Substitutions in a nanobody against a Pleomorphomonas Hpt domain protein

A phenylalanine on a loop marks this site on the target, an Hpt domain-containing protein from Pleomorphomonas. Helices bearing leucines and glutamates form most of the rest. Every structure and outcome described here is computed rather than measured.

Target: MNDDERMNGSPIDLRHLAEQTFGNAELEAEVLRLFLKQSRDCLDRLSATPDAGIAHLLLGSARGIGARAVAEAASALESALLRGSDGGADLVRLREAVAAATAFVEARLGGRG

Starting nanobody: QVQLQESGGGLVQAGGSLRLSCAASGNISDFFMVGWYRQAPGKERELVASIYLRRIPVYADSVKGRFTISRDNAKNTVYLQMNSLKPEDTAVYYCAALEGLDLESLRGGADGIDYWGQGTQVTVSS

Here is the predicted structure of the unmutated complex.
Amino acid sequence: MNDDERMNGSPIDLRHLAEQTFGNAELEAEVLRLFLKQSRDCLDRLSATPDAGIAHLLLGSARGIGARAVAEAASALESALLRGSDGGADLVRLREAVAAATAFVEARLGGRG
Amino acid sequence: QVQLQESGGGLVQAGGSLRLSCAASGNISDFFMVGWYRQAPGKERELVASIYLRRIPVYADSVKGRFTISRDNAKNTVYLQMNSLKPEDTAVYYCAALEGLDLESLRGGADGIDYWGQGTQVTVSS
């Protein structure tokens, strides 16, 4: 199985990211660094206290850079919290999605294995 | 609250130059983005040039090499130097600013912009 077959389901939609950053590599890198910071801050706050507004902020950030799985998990958590659920299972899924996106972003920003 | 005021628009012959200025009523030096959009008749407002994160200039492909964005933080002013103007550059030019580090507003479309100027008309005659 070659690398092309494994790229399906990438944590970040790179074509979307390039469109949002106008193909500018420096802006792309800074936007990705902002995502890492914002996602960590959001997860820390959500872990301390479930908050639909914080889930919404992470949803928006994820959509901005093309992190589809993070956006889906954040949306599910937001919806659960608005219904009065504690969102525990949704938060687990969100953490997993953010972890995958973070690993991908850190590899891309580092440029070396 | 910040108010943005454009100046420097006008009528110019093709091949000519204009310099647009955008004066801000308050400190915009730490804004996520400051820049210029334009709207030609019958078209949507589109990004022309912007400065992200105080230091990363971005230009629409149609203006690269002809337009230069710059800023003077002491004067709270953003400039657009427009050289080698073409009739296709005819539009109302708007100063725009995005205050927060909100990735949802990253897309170059106009929907997420926090502050707009009133617009200044640039008309390039053939």
């Amino acid at each position: 199985m070659n690398d092309d077959e494994r790229m399906n389901g990438s944590p970040i939609d790179l074509r979307h990211l390039a469109e949002q950053t106008f193909g500018n590599a420096e802006l792309e890198a800074e936007v990705l660094r902002l995502f890492l910071k914002q996602s960590r801050d959001c997860l820390d706050r959500l872990s301390a206290t479930p908050d639909a507004g914080i889930a919404h902020l992470l949803l928006g950030s994820a959509r901005g850079i093309g992190a589809r799985a993070v956006a889906e998990a954040a949306s599910a958590l937001e919806s659960a919290l608005l219904r009065g659920s504690d969102g525990g299972a949704d938060l687990v899924r969100l953490r997993e999605a953010v972890a995958a996106a973070t690993a991908f972003v850190e590899a891309r920003l580092g440029g070396r294995g | 609250q910040v108010q943005l005021q454009e100046s420097g628009g006008g009528l110019v012959q093709a091949g000519g130059s204009l310099r647009l200025s955008c004066a801000a009523s308050g400190n915009i030096s730490d804004f996520f983005m400051v820049g210029w959009y334009r709207q030609a008749p019958g078209k949507e407002r589109e990004l022309v040039a912007s400065i992200y994160l105080r230091r990363i200039p971005v230009y629409a492909d149609s203006v690269k090499g002809r337009f230069t964005i710059s800023r003077d933080n002491a004067k709270n002013t953003v400039y657009l130097q427009m050289n080698s103007l073409k009739p296709e550059d005819t539009a109302v030019y708007y100063c725009a600013a995005l205050e927060g580090l909100d990735l949802e507003s990253l897309r170059g479309g106009a929907d997420g912009i926090d502050y707009w100027g009133q617009g200044t008309q640039v008309t390039v005659s053939s």

Numbering runs sequentially along each chain, without an antibody scheme. Substitutions are always in the nanobody, and each variant is built on and compared with the current lead, initially the starting design.

1. Is V58Y predicted to be enhancing, neutral or detrimental for affinity? Result: About neutral. In CDR2, valine and tyrosine both rest against target F22. The larger ring finds no new partner, which may be why it brings no gain. V58 stays.

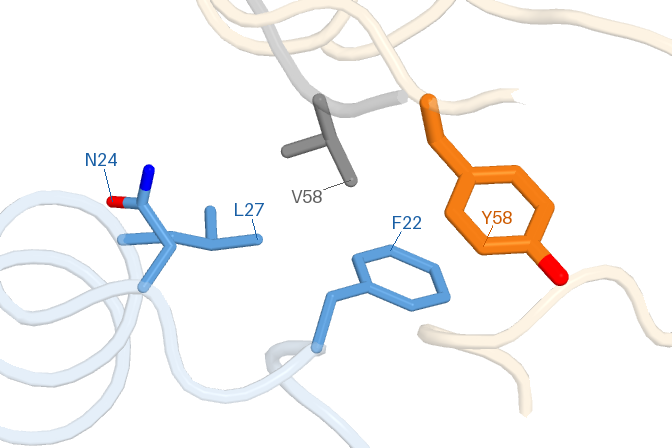
V58Y beside target F22, N24 and L27, with the old side chain gray, the new one orange and target residues blue. Each close-up shows one of several predicted models, with close polar atoms joined by dashes; some don't hold up in repeat predictions, and the text doesn't count them.

2. Should I expect I56T+P57L+R107K to leave binding intact, or change it? Result: Change it for the worse, with no reliable pose predicted. In the current lead, I56 of CDR2 lies against target E26, L27 and E30, while P57 grazes target N24 and R107 of CDR3 grazes target Q20. The smaller, polar threonine could weaken that packing, but the substitutions are not separated.

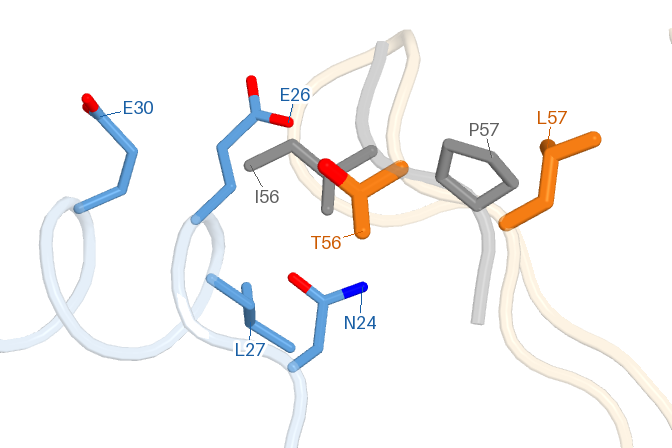
I56T+P57L near target N24, E26, L27 and E30.

3. Would I56R+L101Q be preferred over the current lead? Result: No, the lead is predicted to bind better, and the variant's placement is uncertain. Besides I56, it replaces L101 of CDR3, which touches target L34 and hydrogen-bonds through its backbone to target Q38. Making both hydrophobic side chains polar plausibly costs nonpolar contact.

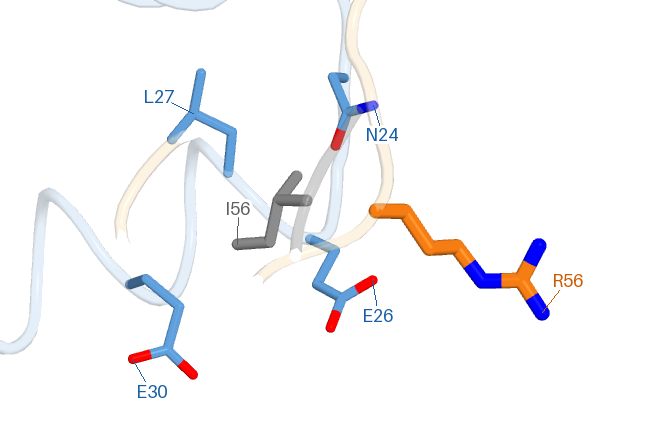
I56R laid onto the earlier design's pose, near target E26, L27 and E30.

4. How does I56L classify for predicted affinity? Result: Detrimental. Leucine matches isoleucine in size and hydrophobicity, yet the model no longer settles on a pose. The fit against target E26, L27 and E30 may depend on isoleucine's branching close to the backbone.

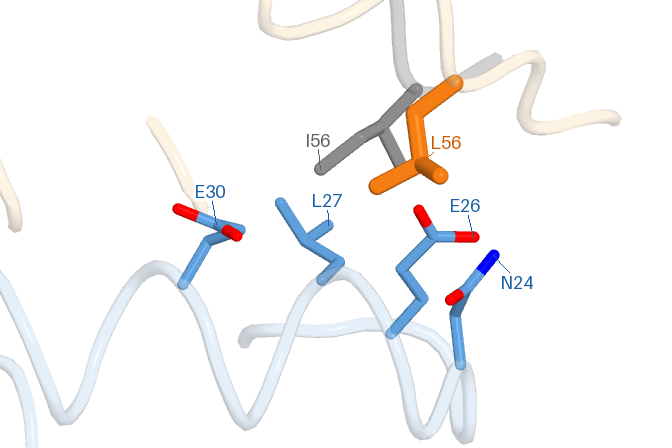
I56L beside target E26, L27 and E30.

5. Should I expect binding to hold or shift with V58N+E104R? Result: It is predicted to weaken, and no dependable pose emerges. Polar asparagine replaces the valine on target F22, and the charge is reversed where E104 of CDR3 meets target G60. Either substitution could be responsible.

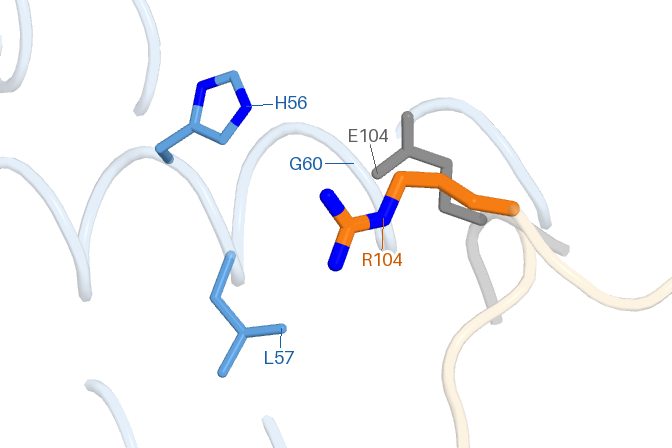
E104R near target H56, L57 and G60.

6. Would Y52K engage the target better than the current lead? Result: No, the prediction favors the lead and leaves the variant's pose unresolved. Y52 of CDR2 sits against target F22 and L27, a nonpolar patch that probably suits a broad ring better than a flexible, charged chain.

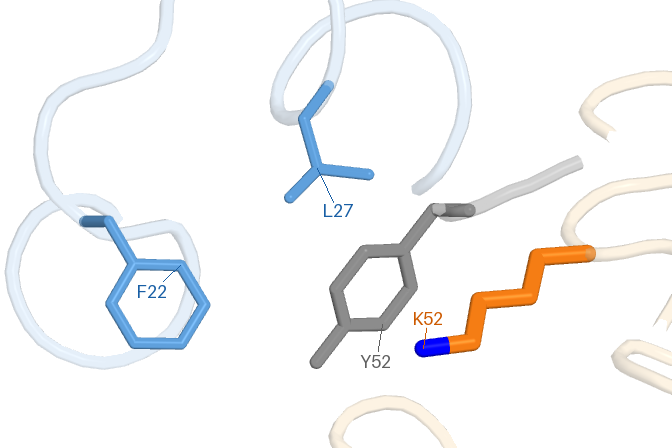
Y52K beside target F22 and L27.

7. Is the computed effect of Y52L enhancing, neutral or detrimental? Result: Detrimental, again without a trustworthy pose. Leucine carries no charge, so hydrophobicity alone seems insufficient against target F22 and L27. Together with Y52K, this points to the size or flat shape of tyrosine.

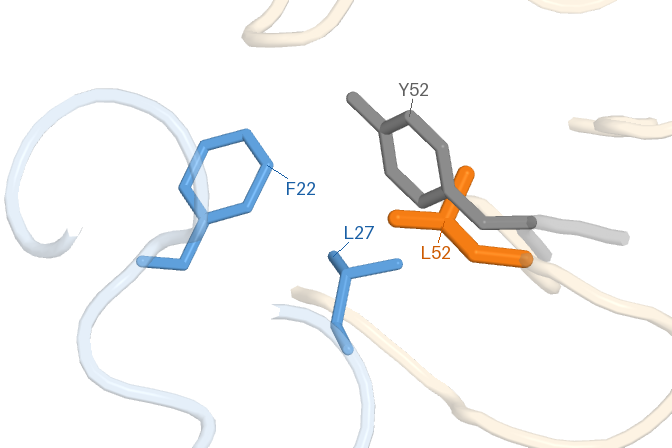
Y52L beside target F22 and L27.

8. Should I expect I56R+G108W to alter binding? Result: Yes, it is predicted to be far worse, with no convincing pose. Arginine again removes the isoleucine packing, despite the nearby target glutamates. G108 of CDR3 has no steady target contact, but tryptophan could crowd or stiffen the loop. Neither substitution is tested alone.

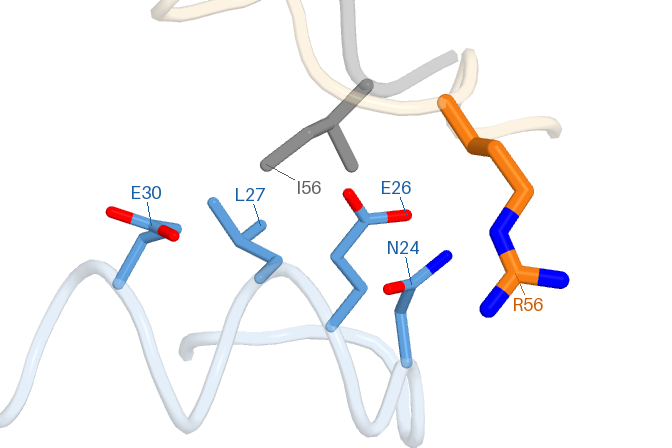
I56R laid onto the earlier design's pose, with target N24, E26, L27 and E30.

9. Would D102W be preferred for engaging the target? Result: Yes, it is predicted to bind far better. D102 of CDR3 makes no steady contact, whereas tryptophan reaches target Q38, C42 and L57, and the backbone of nanobody L103 gains a hydrogen bond to target Q38. The large ring probably buries surface that the short, charged aspartate leaves unused. This variant becomes the current lead.

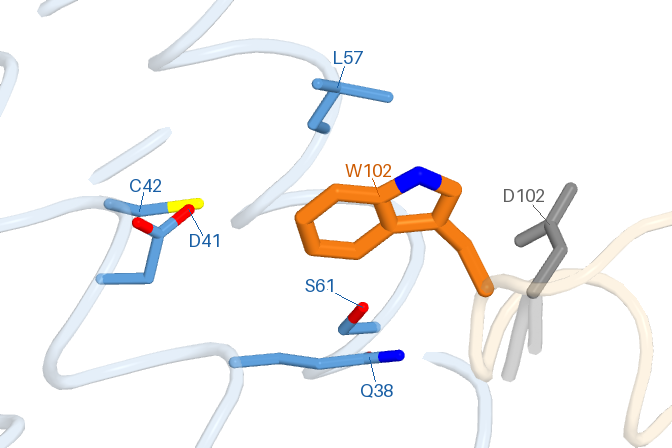
D102W among target Q38, D41, C42, L57 and S61.

10. How does L101H+S105D+L106I, all in CDR3, classify for predicted affinity? Result: Enhancing. H101 keeps the backbone bond to target Q38 and regains contact with target L34. I106 lies on target Q20 and V31 as leucine does, and position 105 stays free of steady contact. Nanobody R107 now leans on target Q20 and hydrogen-bonds to the backbone of target E19, while the L103 backbone switches its bond from target Q38 to S61. Nanobody V58 loses contact with target N24, and G108 loses a backbone bond to target Q20. The loop seems to resettle, though no single substitution can take the credit. All three are carried forward.

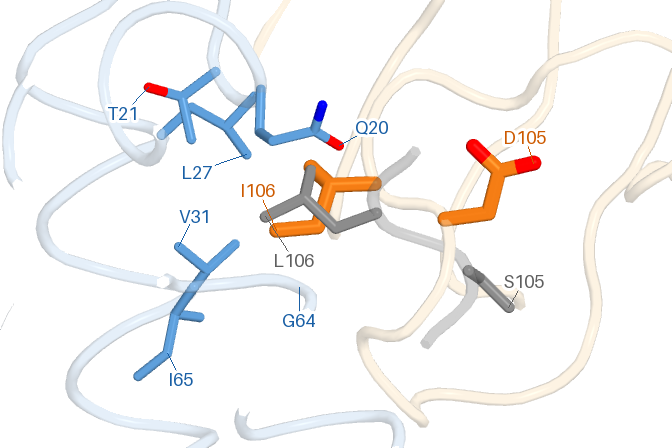
L106I+S105D near target Q20, L27, V31 and I65.

11. Should I expect V58H+L103M+R107N to leave binding intact? Result: No, it is predicted to become far worse. H58 still touches target F22, but framework residue L47 no longer does. M103 meets target L34, giving up leucine's contacts with target V31, F35, S61 and I65, and N107 lacks the bond to target E19. New contacts, including a salt bridge from nanobody E104 to target R63, apparently do not compensate.

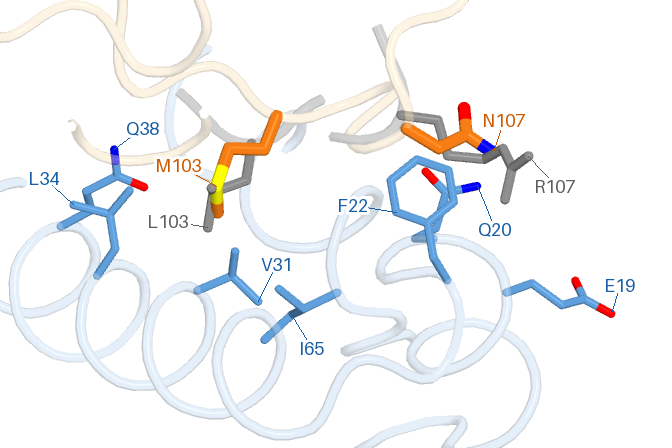
L103M+R107N near target E19, Q20, F22, V31 and L34.

12. Would F32L+L103M be preferred over the current lead? Result: Yes, it is predicted to bind better. In CDR1, L32 gives up phenylalanine's contact with target V31. M103 rests on target L34 and F35, leaving target V31, S61 and I65. Nanobody W102 forms a backbone-to-backbone hydrogen bond with target S61, and the backbones of I106 and R107 bond to target Q20, although H101 leaves target L34. Flexible methionine and a smaller residue at 32 may together let CDR3 seat better. The pair joins the current lead.

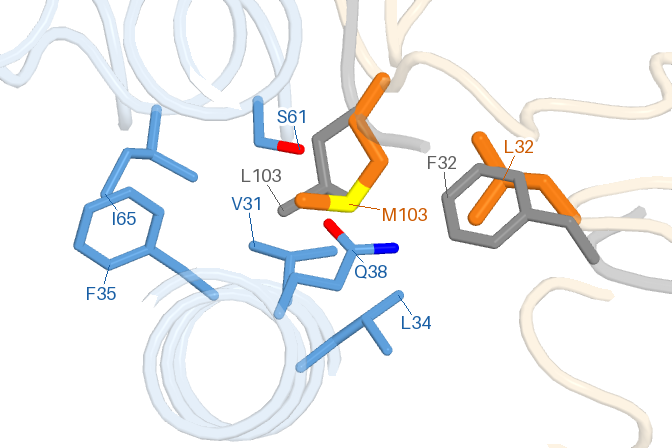
L103M+F32L near target V31, L34, F35 and S61.

13. Is V58H alone predicted to be enhancing, neutral or detrimental? Result: Strongly detrimental. Histidine touches target F22 just as valine does, so the contacts do not explain the drop. Tyrosine is tolerated in variant 1, on an earlier lead, which suggests polarity matters more than bulk.

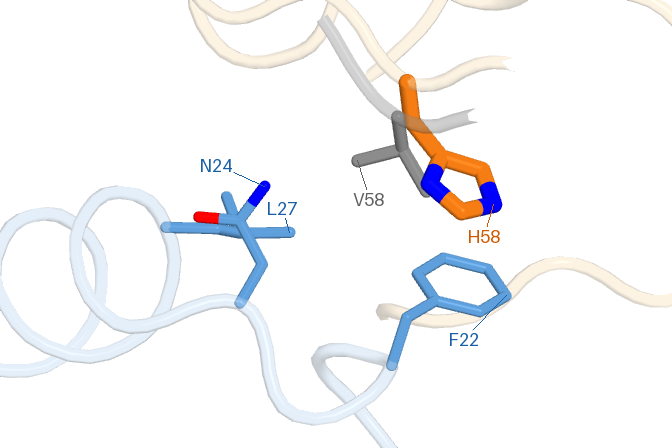
V58H beside target F22, N24 and L27.

14. Should I expect V58H+R107N to preserve binding or change it? Result: Change it, much for the worse in the prediction. Both new residues keep their target partners, but N107 loses the backbone bond to target Q20, and nanobody W102 loses its bond to target S61. V58H alone could account for a drop this large.

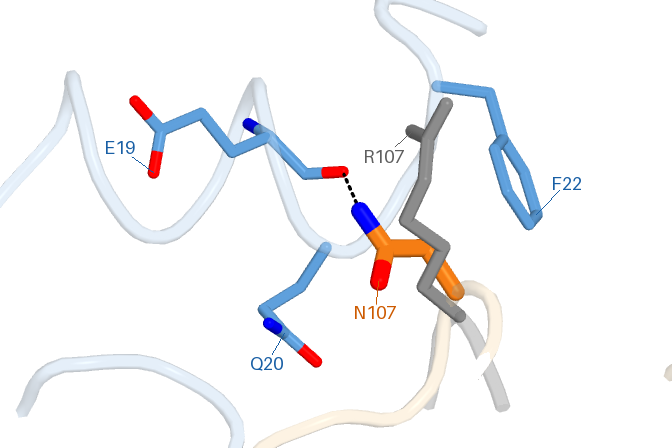
R107N beside target E19, Q20 and F22.

15. Would V58H+L98I outdo the current lead? Result: No, the lead is predicted to bind far better. Position 98 in CDR3 makes no steady target contact with either side chain. H58 stays on target F22, and the bond from nanobody W102 to target S61 is lost. With V58H present, little can be learned about L98I.

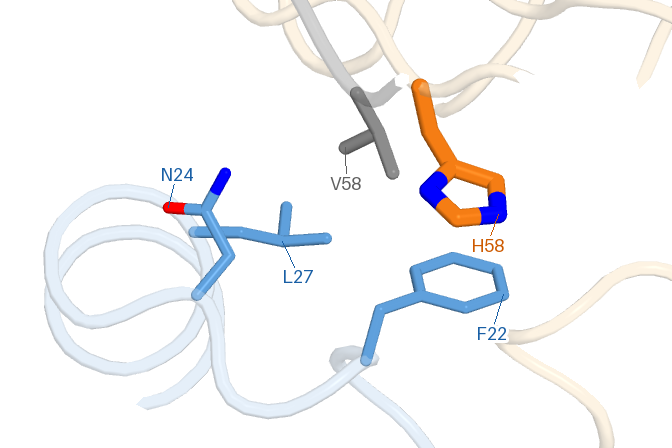
V58H near target F22, N24 and L27.

16. How does L98I+G100L+R107N classify for predicted affinity? Result: Detrimental. I98 stays clear of the target, L100 in CDR3 adds contact with target L34, and N107 keeps arginine's contacts. Nanobody E104 gains a salt bridge to target R63, while W102 loses its bond to target S61. Added contacts evidently need not improve a design.

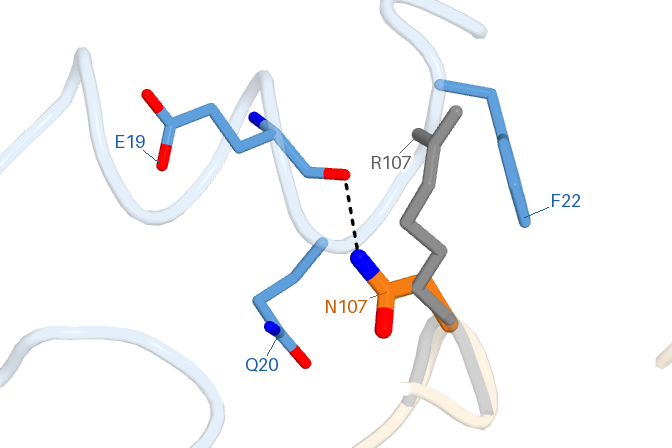
R107N with target E19, Q20 and F22.

17. Should I expect L53P+V58H+R107N to shift binding? Result: Yes, it is predicted to be far worse. In CDR2, P53 keeps leucine's contact with target E30, but R55 loses its salt bridges to target E26 and E30, and R54 pairs with target E30 instead. H58 and N107 remain on target F22, though nanobody L47 leaves it and N107 drops the bond to target E19. Proline may reshape the loop, but its own effect is not isolated.

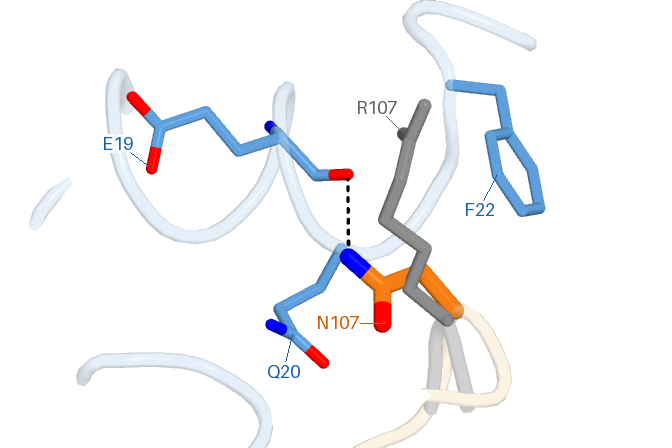
R107N near target E19, Q20 and F22.

18. Would R107N alone be preferred over the current lead? Result: No, it is predicted to bind far worse. Asparagine keeps the hydrogen bonds to target E19 and Q20 and the packing on target Q20 and F22, and nanobody L53 even adds target L27 and V31. These contacts do not explain the loss. Arginine's reach or its positive charge near target E19 may matter.

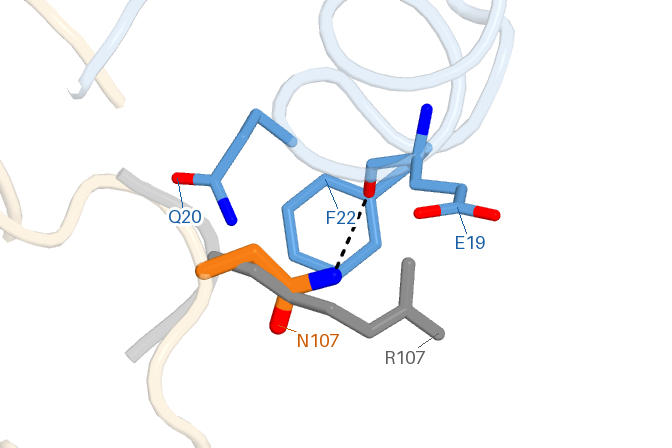
R107N alongside target E19, Q20 and F22.

The best design overall is variant 12, carrying F32L+L101H+D102W+L103M+S105D+L106I. It is predicted to bind far better than the starting nanobody, with a confidently modelled interface.

Final nanobody: QVQLQESGGGLVQAGGSLRLSCAASGNISDFLMVGWYRQAPGKERELVASIYLRRIPVYADSVKGRFTISRDNAKNTVYLQMNSLKPEDTAVYYCAALEGHWMEDIRGGADGIDYWGQGTQVTVSS

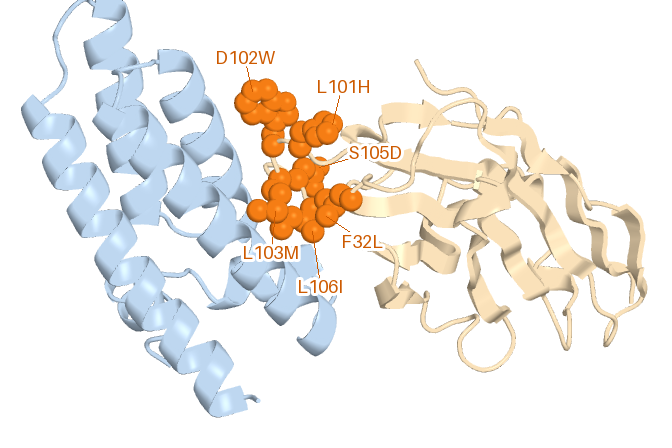
The final complex, with the target pale blue, the nanobody pale orange and side chains that differ from the start as orange spheres.

What does this target want from a binder? Around target F22 and L27, the predictions favor a largely nonpolar cover from nanobody L47, Y52, I56 and V58. Nanobody L53 rests on target E30, and positively charged R55 pairs with target E26 and E30. In CDR3, they favor a large aromatic at 102 against target L57, the clearest single gain, and arginine at 107 beside target E19, Q20 and F22. Hydrophobic M103 on target L34 and F35, and I106 on target Q20 and V31, complete the packing, though both arrive alongside other substitutions.

The predictions disfavor lysine or leucine at 52, even a conservative leucine at 56, histidine at 58 and asparagine at 107. The last two show that a substitution can keep the same target partners and still lower predicted binding sharply.